Substitutions in a minibinder against 15-hydroxyprostaglandin dehydrogenase

The target was 15-hydroxyprostaglandin dehydrogenase [NAD(+)] from Percomorphaceae.

Target sequence: SLKFSLYGTCLHFLLTVALLDINEAAAERPLQALEQQFGAEKTIFLKCDVESEEQIRAAFKKTVETFGGIDILCNNAGILNETSWEKTISINLMGVIRGTYVALEQMNRLSGGRGGVIVNTASMAGIGPFLSCPSYTASKFGVVGFTRAMAAASEASGYGVRFNAVCPGFVQTDLMTNIPVRLGQFSNLTAAAHQLVDVMGMVAVSDVAAAALELLTDNTKNGEALLVLQSGNMYMQFPSFNPTQNKPL

Starting binder: VDDFFRNRDAPSQVIVIVRITPEDSPDDGGISTDEALRRVEELEADDDVYVLDAALMMLYDLVALKKALS

This is the structural model for those sequences.
């Protein structure tokens, strides 16, 4: 359910939401929906290109000025286009890093923040390779690695910020209609890509949102990578680095 | 398909930022984000209010559509 209580003033919290996107026209309808549900004074849109640290800083500064701080950050910028590997890295990985570091300046308890939770959108391609999408795969492995490292750094340093990655499979969209163009020099693998989608199936947007919510609300989750597939969800296990134990990982 | 995503035509570069403020008291750093989230979750269990879920659904709908169009 997505509505406020109808019985008196039973809500004791105000949630305010900033939506940052490079495409202002495309954000118009989502912003209107948020304004209808939560009120116009509780939502803002800020045009932001995640390739620009300056724009990220300006948007986060405006958010803090308007809302008084940051509690939750969802870094969800991403593209899948093998003709543009530098842009893929710059958006999918570096955009997450830029957003995280700027947000941490505000959220860090050592500098006066309240702590918080950061959820980074990776992919199942951050867990295992997509043969048709090497640069995309590299960017999403990077997001998972960065997220796990930030979680460890935060715990060791006392930032009070949890970091987790949501790793969706194939999400129900029009994605399949443009696959050959986006595979670039790997377009000969289009049939393999479609076959993988057929085998693994599609994930509903609501399933991805529910997984992200779990990572946000369960305070025992820090440094997790939560795989979201049609077949079910799974917290990924990673090899431990322990040089005092002579065991394979 | 939801109408507010129908006319999307650019790569997704979406970030969502949420601030949680207790309405019934000064909250100038008295509670942590995790404590605030726990209280919101308790409210949502009693009420039909899932504000974070709505924002997250819109975030992931927007991203998925934009990736398909880029």
């Amino acid at each position: 359910s997505l509505k406020f209580s109808l019985y008196g003033t039973c809500l004791h919290f105000l949630l305010t939401v900033a939506l940052l996107d490079i495409n202002e026209a495309a954000a118009e309808r989502p912003l209107q929906a948020l304004e209808q549900q939560f009120g116009a004074e509780k939502t803002i849109f800020l045009k932001c290109d995640v390739e620009s640290e300056e724009q990220i800083r300006a948007a986060f500064k405006k958010t803090v000025e308007t809302f008084g701080g940051i509690d939750i950050l969802c870094n969800n910028a991403g593209i899948l286009n093998e003709t543009s590997w530098e842009k893929t890295i710059s958006i999918n990985l570096m955009g997450v890093i830029r957003g995280t570091y700027v947000a941490l300046e505000q959220m860090n308890r050592l500098s006066g923040g309240r702590g918080g939770v950061i959820v980074n959108t990776a992919s199942m391609a951050g867990i295992g390779p997509f043969l048709s999408c090497p640069s995309y795969t590299a960017s999403k492995f990077g997001v998972v690695g960065f997220t796990r490292a930030m979680a460890a750094a935060s715990e060791a340093s006392g930032y009070g910020v949890r970091f987790n990655a949501v790793c969706p499979g194939f999400v129900q969209t029009d994605l399949m209609t443009n696959i050959p163009v986006r595979l670039g020099q790997f377009s000969n693998l289009t049939a393999a890509a479609h076959q993988l989608v057929d085998v693994m199936g599609m994930v509903a947007v609501s399933d991805v949102a529910a997984a992200a919510l779990e990572l946000l609300t369960d305070n025992t989750k820090n440094g997790e990578a939560l795989l979201v597939l049609q077949s079910g969800n799974m917290y990924m296990q990673f090899p431990s680095f322990n040089p005092t134990q002579n065991k394979p990982l | 398909v939801d109408d507010f995503f129908r006319n999307r035509d650019a790569p997704s570069q979406v970030i969502v930022i949420v601030r949680i403020t207790p309405e019934d008291s000064p909250d100038d750093g008295g509670i942590s984000t995790d404590e605030a989230l726990r209280r919101v979750e308790e409210l949502e269990a009693d009420d039909d209010v899932y504000v974070l879920d709505a924002a997250l659904m819109m975030l992931y709908d927007l991203v998925a559509l934009k990736k398909a169009l880029s």

Every structure and outcome described here was computed, and none was measured.

1. L52Y+L56H underperformed the starting design in silico, so the start remained the current lead. Leu52, in a binder loop, had rested against the target's Leu15, Ile72 and Leu213, while Leu56, in the binder's second helix, had covered target Ala209, Ala212, Leu213 and Leu216. The variant could not be placed reliably on the target. Bulkier, more polar rings may have fitted these aliphatic surfaces poorly, but neither substitution was tested alone.

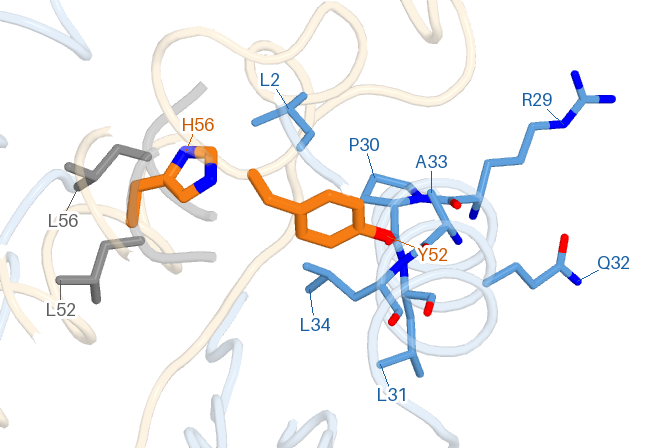
L52Y+L56H laid onto the earlier design's pose, with old side chains in gray, new ones in orange and target residues, including Arg29, Pro30 and Leu34, in blue. Here and below, any dashes link polar atoms that lie close in one sampled model; a bond that most other predictions lack is treated as absent in the text.

2. L52S gave a large predicted gain and became the current lead. Serine at this binder loop position gave up leucine's contacts with target Leu15, Ile72 and Leu213 and formed no lasting ones of its own. The binder shifted on the target: its Ile15 reached target Phe60, its Pro26 met target His12, and its Pro22 moved from target Phe13 to Cys10. The benefit was therefore probably indirect, with a small polar residue letting the binder settle differently.

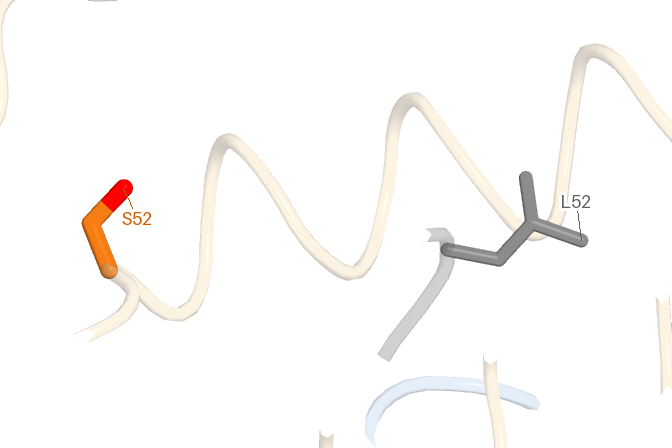
L52S, with the old binder laid onto the new pose and no target residue near enough to draw.

3. D9Y was predicted to be very harmful and was dropped. Binder Asp9, in a loop, had made no consistent contact, whereas tyrosine lay against target Thr177. Elsewhere, binder Tyr50 gained a hydrogen bond to target Asp174, and binder Glu23 lost its packing against target Phe13. These changes did not explain so large a loss.

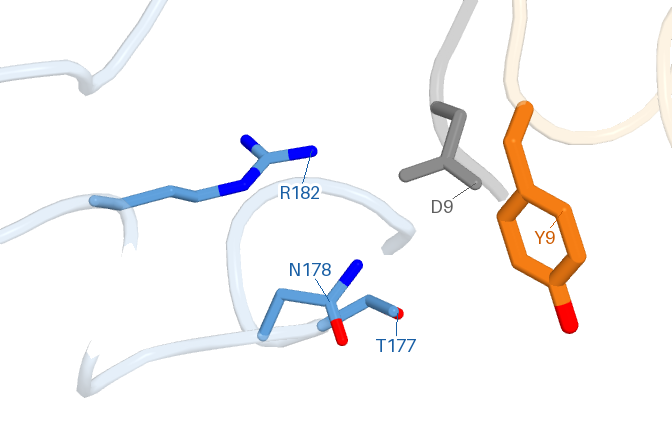
D9Y beside target Thr177, Asn178 and Arg182.

4. F5M+I17N was predicted to be harmless but brought no gain, and the current lead stayed. Neither phenylalanine nor methionine at binder loop position 5 engaged the target steadily. In the binder's strand, Asn17 kept isoleucine's backbone hydrogen bond with target Ala18 and its contacts with Phe60, Thr63 and Ile70, losing only Leu20. The preserved backbone pairing may explain why a polar residue was tolerated in this mostly nonpolar site.

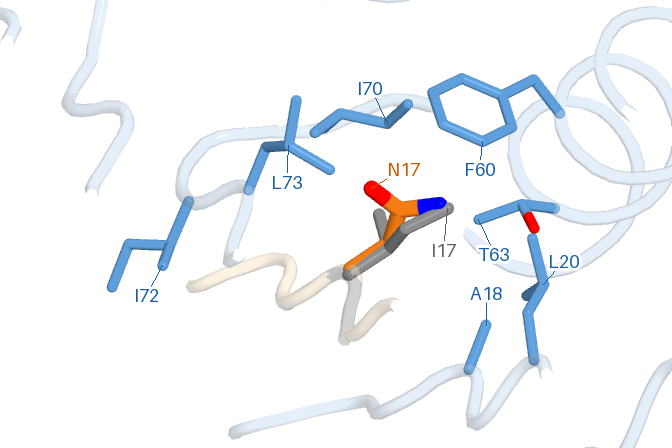
I17N among target Ala18, Leu20, Phe60, Thr63 and Ile70.

5. I15Y was expected to reduce affinity and was not kept. Ile15, in the binder's strand, had paired its backbone with target Leu20 and fitted among Leu20, Val50 and Phe60. Tyrosine retained all of this, reached further to target residues including Ile56, Asn75 and Gly99, and hydrogen-bonded to the backbone of Gly95. However, binder Gln13 lost its packing with target Ala77, as did binder Ala54 with target Asn76. The ring may have crowded the site, so that added contact did not mean a better fit.

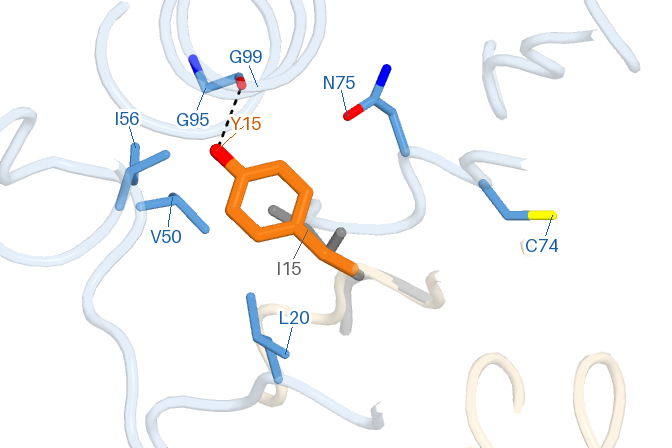
I15Y with target Leu20, Val50, Ile56, Asn75 and Gly95.

6. V18I+V63Q produced a large predicted loss and was discarded. Val18, in the binder's strand, had formed backbone hydrogen bonds with target Asp71 and Ile72 and leaned on Ile72. Val63, in the second helix, had only grazed target Gln37. No dependable binding arrangement emerged. Extra bulk on the paired strand was one possible cause, although the glutamine could also have been responsible.

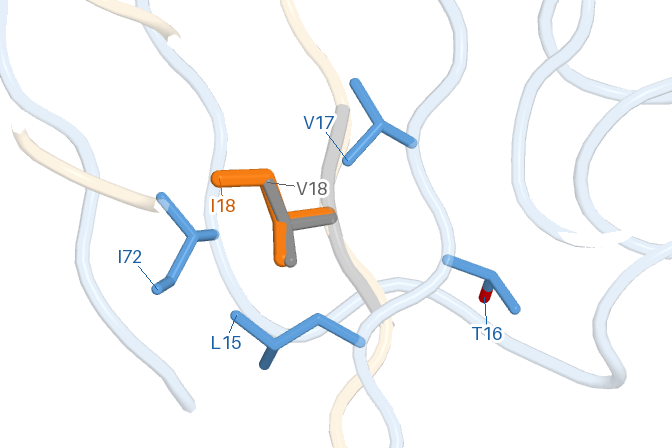
V18I near target Leu15, Thr16, Val17 and Ile72.

7. F5Y+A10R outperformed the current lead in silico, and both substitutions were carried forward with L52S. Both lay in the loop before the binder's strand. Where Phe5 had lacked a stable partner, Tyr5 lay against target Asp174 and Leu175. Binder Ala10 had merely brushed target Asn23, whereas Arg10 made a backbone hydrogen bond to it and contacted target Ile22. Tyrosine's hydroxyl may have suited a partly polar surface, and arginine offered more reach, but this variant could not divide the credit.

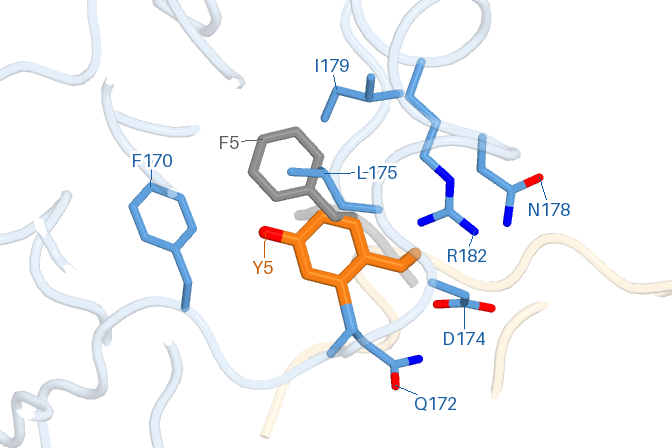
F5Y with target Phe170, Gln172, Asp174 and Leu175.

8. Y5K+D53E was predicted to be harmful, leaving the current lead in place. Lysine at binder position 5 lost the ring's contacts with target Asp174 and Leu175. In the binder's second helix, Asp53 had touched target Val171, Gln172 and Val205, while the longer glutamate kept Val171 and exchanged the others for packing and a hydrogen bond with Thr173. Losing the tyrosine plausibly contributed, though its effect could not be separated from that of D53E.

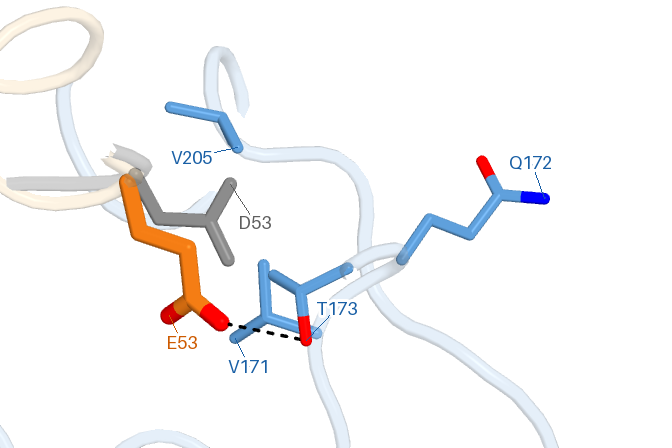
D53E beside target Val171, Gln172, Thr173 and Val205.

9. G30H+A36N underperformed by a wide margin in silico and was set aside. Gly30, in a binder loop, had skimmed target Gln36 and Gln37, and Ala36, in the binder's first helix, had sat against Gln37. The variant's placement was too uncertain to assign contacts. Larger side chains may have lacked room, and the fold could also have suffered, since histidine lacks glycine's backbone freedom and asparagine favors helices less than alanine does.

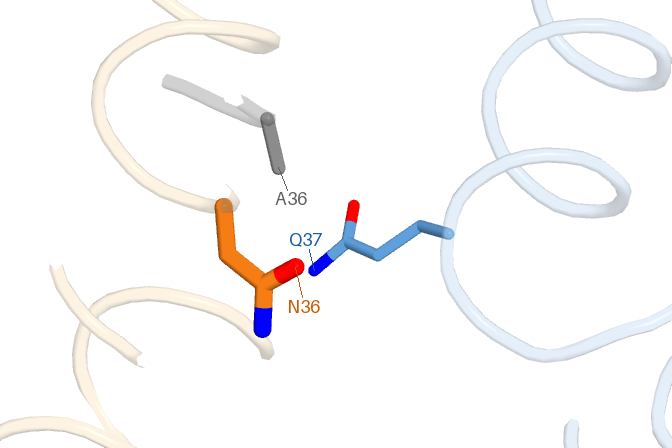
A36N next to target Gln37.

10. D2L+V63Q was expected to reduce affinity sharply and was rejected. Asp2, in a binder loop, had formed a salt bridge with target Lys140 and a hydrogen bond with Tyr136, neither of which a leucine side chain can make. Binder Val63 had only marginal contact with target Gln37. The complex could not be modelled with confidence, as in variant 6, which shared V63Q. Either the lost carboxylate or the glutamine could thus have been the cause.

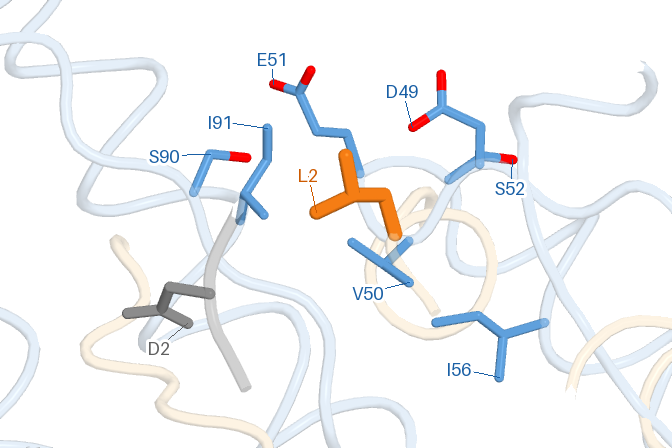
D2L laid onto the earlier design's pose, near target Asp49, Val50, Glu51 and Ile91.

11. D2R+Q13R brought a large predicted loss and was not retained. Arginine reversed the charge at binder position 2 and lost the contacts with target Gly78, Tyr136 and Lys140. In the same binder loop, Arg13 kept the backbone hydrogen bond to target Asp21 and the packing with Ile22 and Ala77, and it added Ile91. It gave up glutamine's packing against target Val50 and the hydrogen bond to that residue's backbone. Repulsion from Lys140 and the missing Val50 bond were both plausible explanations.

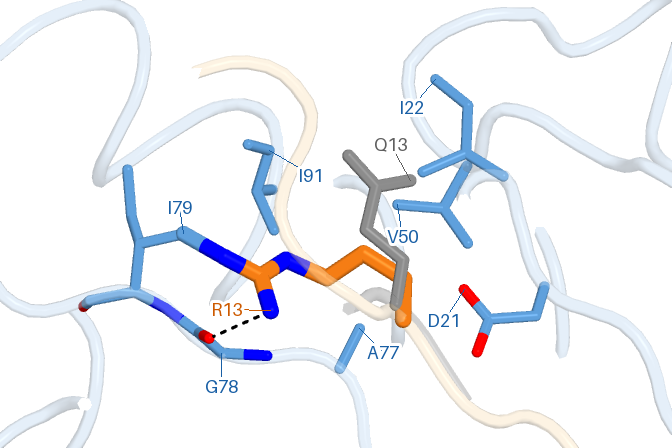
Q13R among target Asp21, Ile22, Val50, Ala77 and Ile91.

12. I15D+K66L was predicted to be strongly harmful, and the current lead stood. Binder Ile15 had occupied the hydrophobic site formed by target Leu20, Val50 and Phe60. Lys66, in the binder's second helix, had lain along target Leu15, Gln37 and Phe38 and hydrogen-bonded to the Gln37 backbone. No trustworthy pose was obtained. Burying a charge at position 15 was probably costly, although the lysine's side-chain hydrogen bond was removed at the same time.

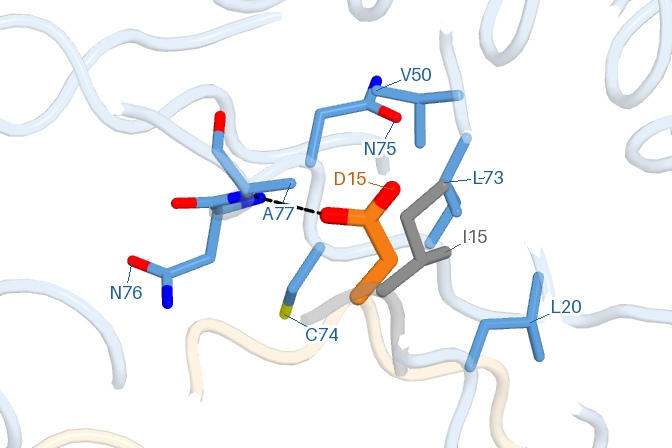
I15D with target Leu20, Val50, Leu73 and Asn75.

13. V18R+L43M fell far below the current lead in silico and was dropped. Val18, in the binder's strand, had nestled against target Ile72, and Leu43, in the first helix, had touched target Arg29. The prediction left the variant's position unresolved. Leucine to methionine is usually a mild change, so suspicion fell more on the long, charged arginine, though it was not tested separately.

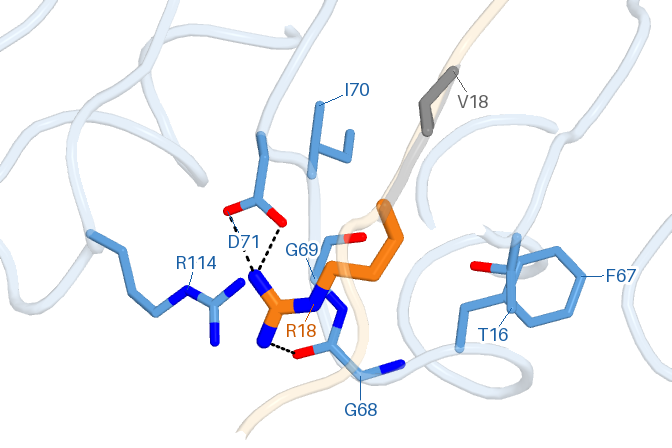
V18R near target Thr16, Phe67, Asp71 and Arg114.

14. Y5F gave a predicted loss, so tyrosine was kept. Without the hydroxyl, this binder loop residue no longer held against target Asp174 and Leu175. Further away, binder Ile15 lost contact with target Phe60, and binder Arg19 lost a hydrogen bond to target Thr16. Because Arg10 remained, this reversal showed that Tyr5 contributed in its own right and suggested that an aromatic ring alone was not enough.

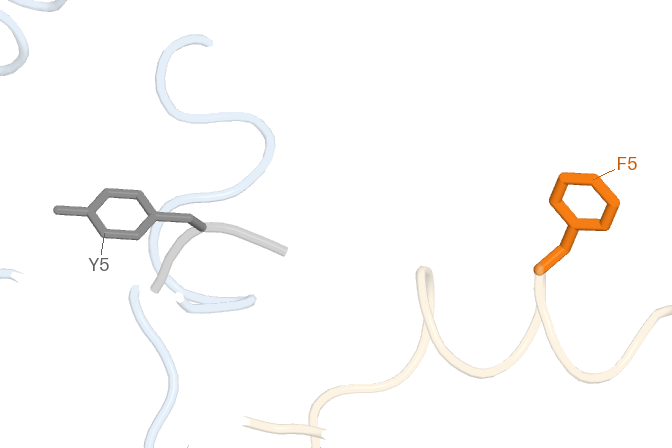
Y5F, with the old binder laid onto the new pose and no target residue within drawing distance.

15. D2E+I17M underperformed in silico and was not adopted. Glutamate preserved the charge at binder position 2, yet lost the contacts with target Gly78, Tyr136 and Lys140. In the binder's strand, Met17 kept the backbone pairing and all of isoleucine's packing partners, adding target Ala18. This pointed tentatively to position 2, where side-chain length may have mattered as well as charge.

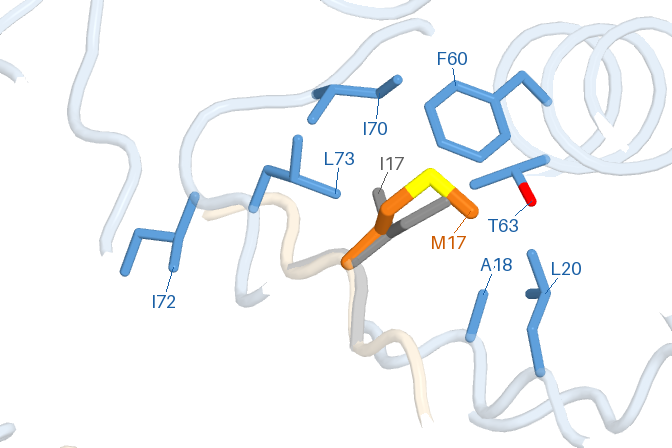
I17M among target Ala18, Leu20, Phe60, Thr63 and Ile70.

16. E23S+D61L was expected to enhance affinity, and both substitutions were kept. In the loop after the binder's strand, Ser23 preserved glutamate's backbone hydrogen bond with target His12 and its contacts with His12, Phe13 and Leu14. In the binder's second helix, Asp61 had touched only target Ala209, whereas Leu61 spread over Ala212, Leu213 and Leu216. Binder Ala54 also gained a backbone hydrogen bond to target Asn76, while binder Arg10 lost its packing with target Ile22. Replacing a charge with leucine beside a hydrophobic helix face was the likelier source of the gain, but E23S may have contributed.

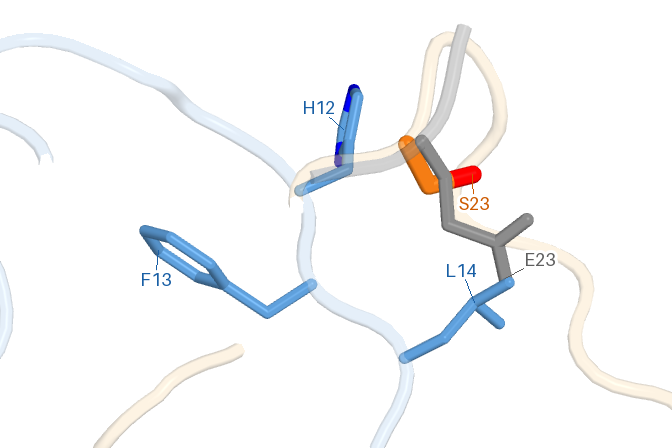
E23S beside target His12, Phe13 and Leu14.

The best design overall was variant 16, which carried F5Y+A10R+E23S+L52S+D61L. It far outperformed the start in silico, and its interface was predicted with confidence.

Final binder: VDDFYRNRDRPSQVIVIVRITPSDSPDDGGISTDEALRRVEELEADDDVYVSDAALMMLYLLVALKKALS

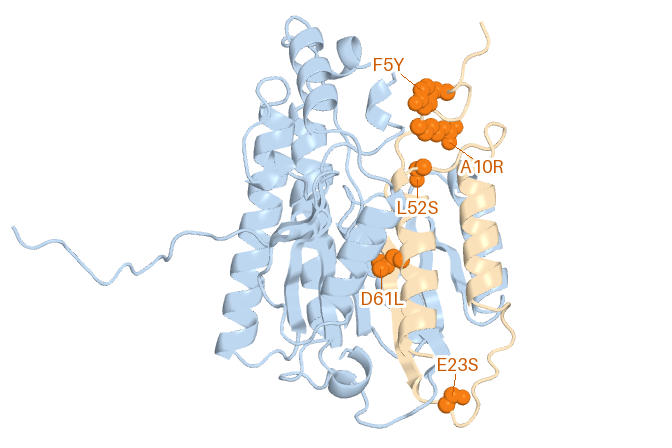
The whole final complex, with the target in pale blue, the binder in pale orange and side chains that differ from the start as orange spheres.

The predictions favored a binder whose residues 14 to 23 formed backbone hydrogen bonds with two target segments, His12 to Leu20 and Asp71 to Ala77. Along this stretch, isoleucine suited position 15 better than the larger tyrosine, while position 17 appeared more tolerant. Variants that put a charge at binder position 15 or 18, enlarged Val18 or replaced Gln13 with arginine showed large predicted losses, though each carried another substitution.

On the binder's second helix, the predictions favored nonpolar side chains: Met57, Leu61 and Leu65 against the target helix running from Val208 to Leu216, Leu59 against target Pro30, Ala33 and Leu34, and Leu62 against target Val17 and Phe38. Binder Lys66 added a hydrogen bond to the backbone of target Gln37.

In the binder's loops, the clearest predicted preferences were for a small serine over leucine at position 52 and for tyrosine over phenylalanine at position 5, which finally lay against target Thr177. Paired substitutions argued less firmly against enlarging binder Gly30 and Ala36, introducing Gln63 or replacing Asp2, although Asp2 made no steady target contact in the final complex.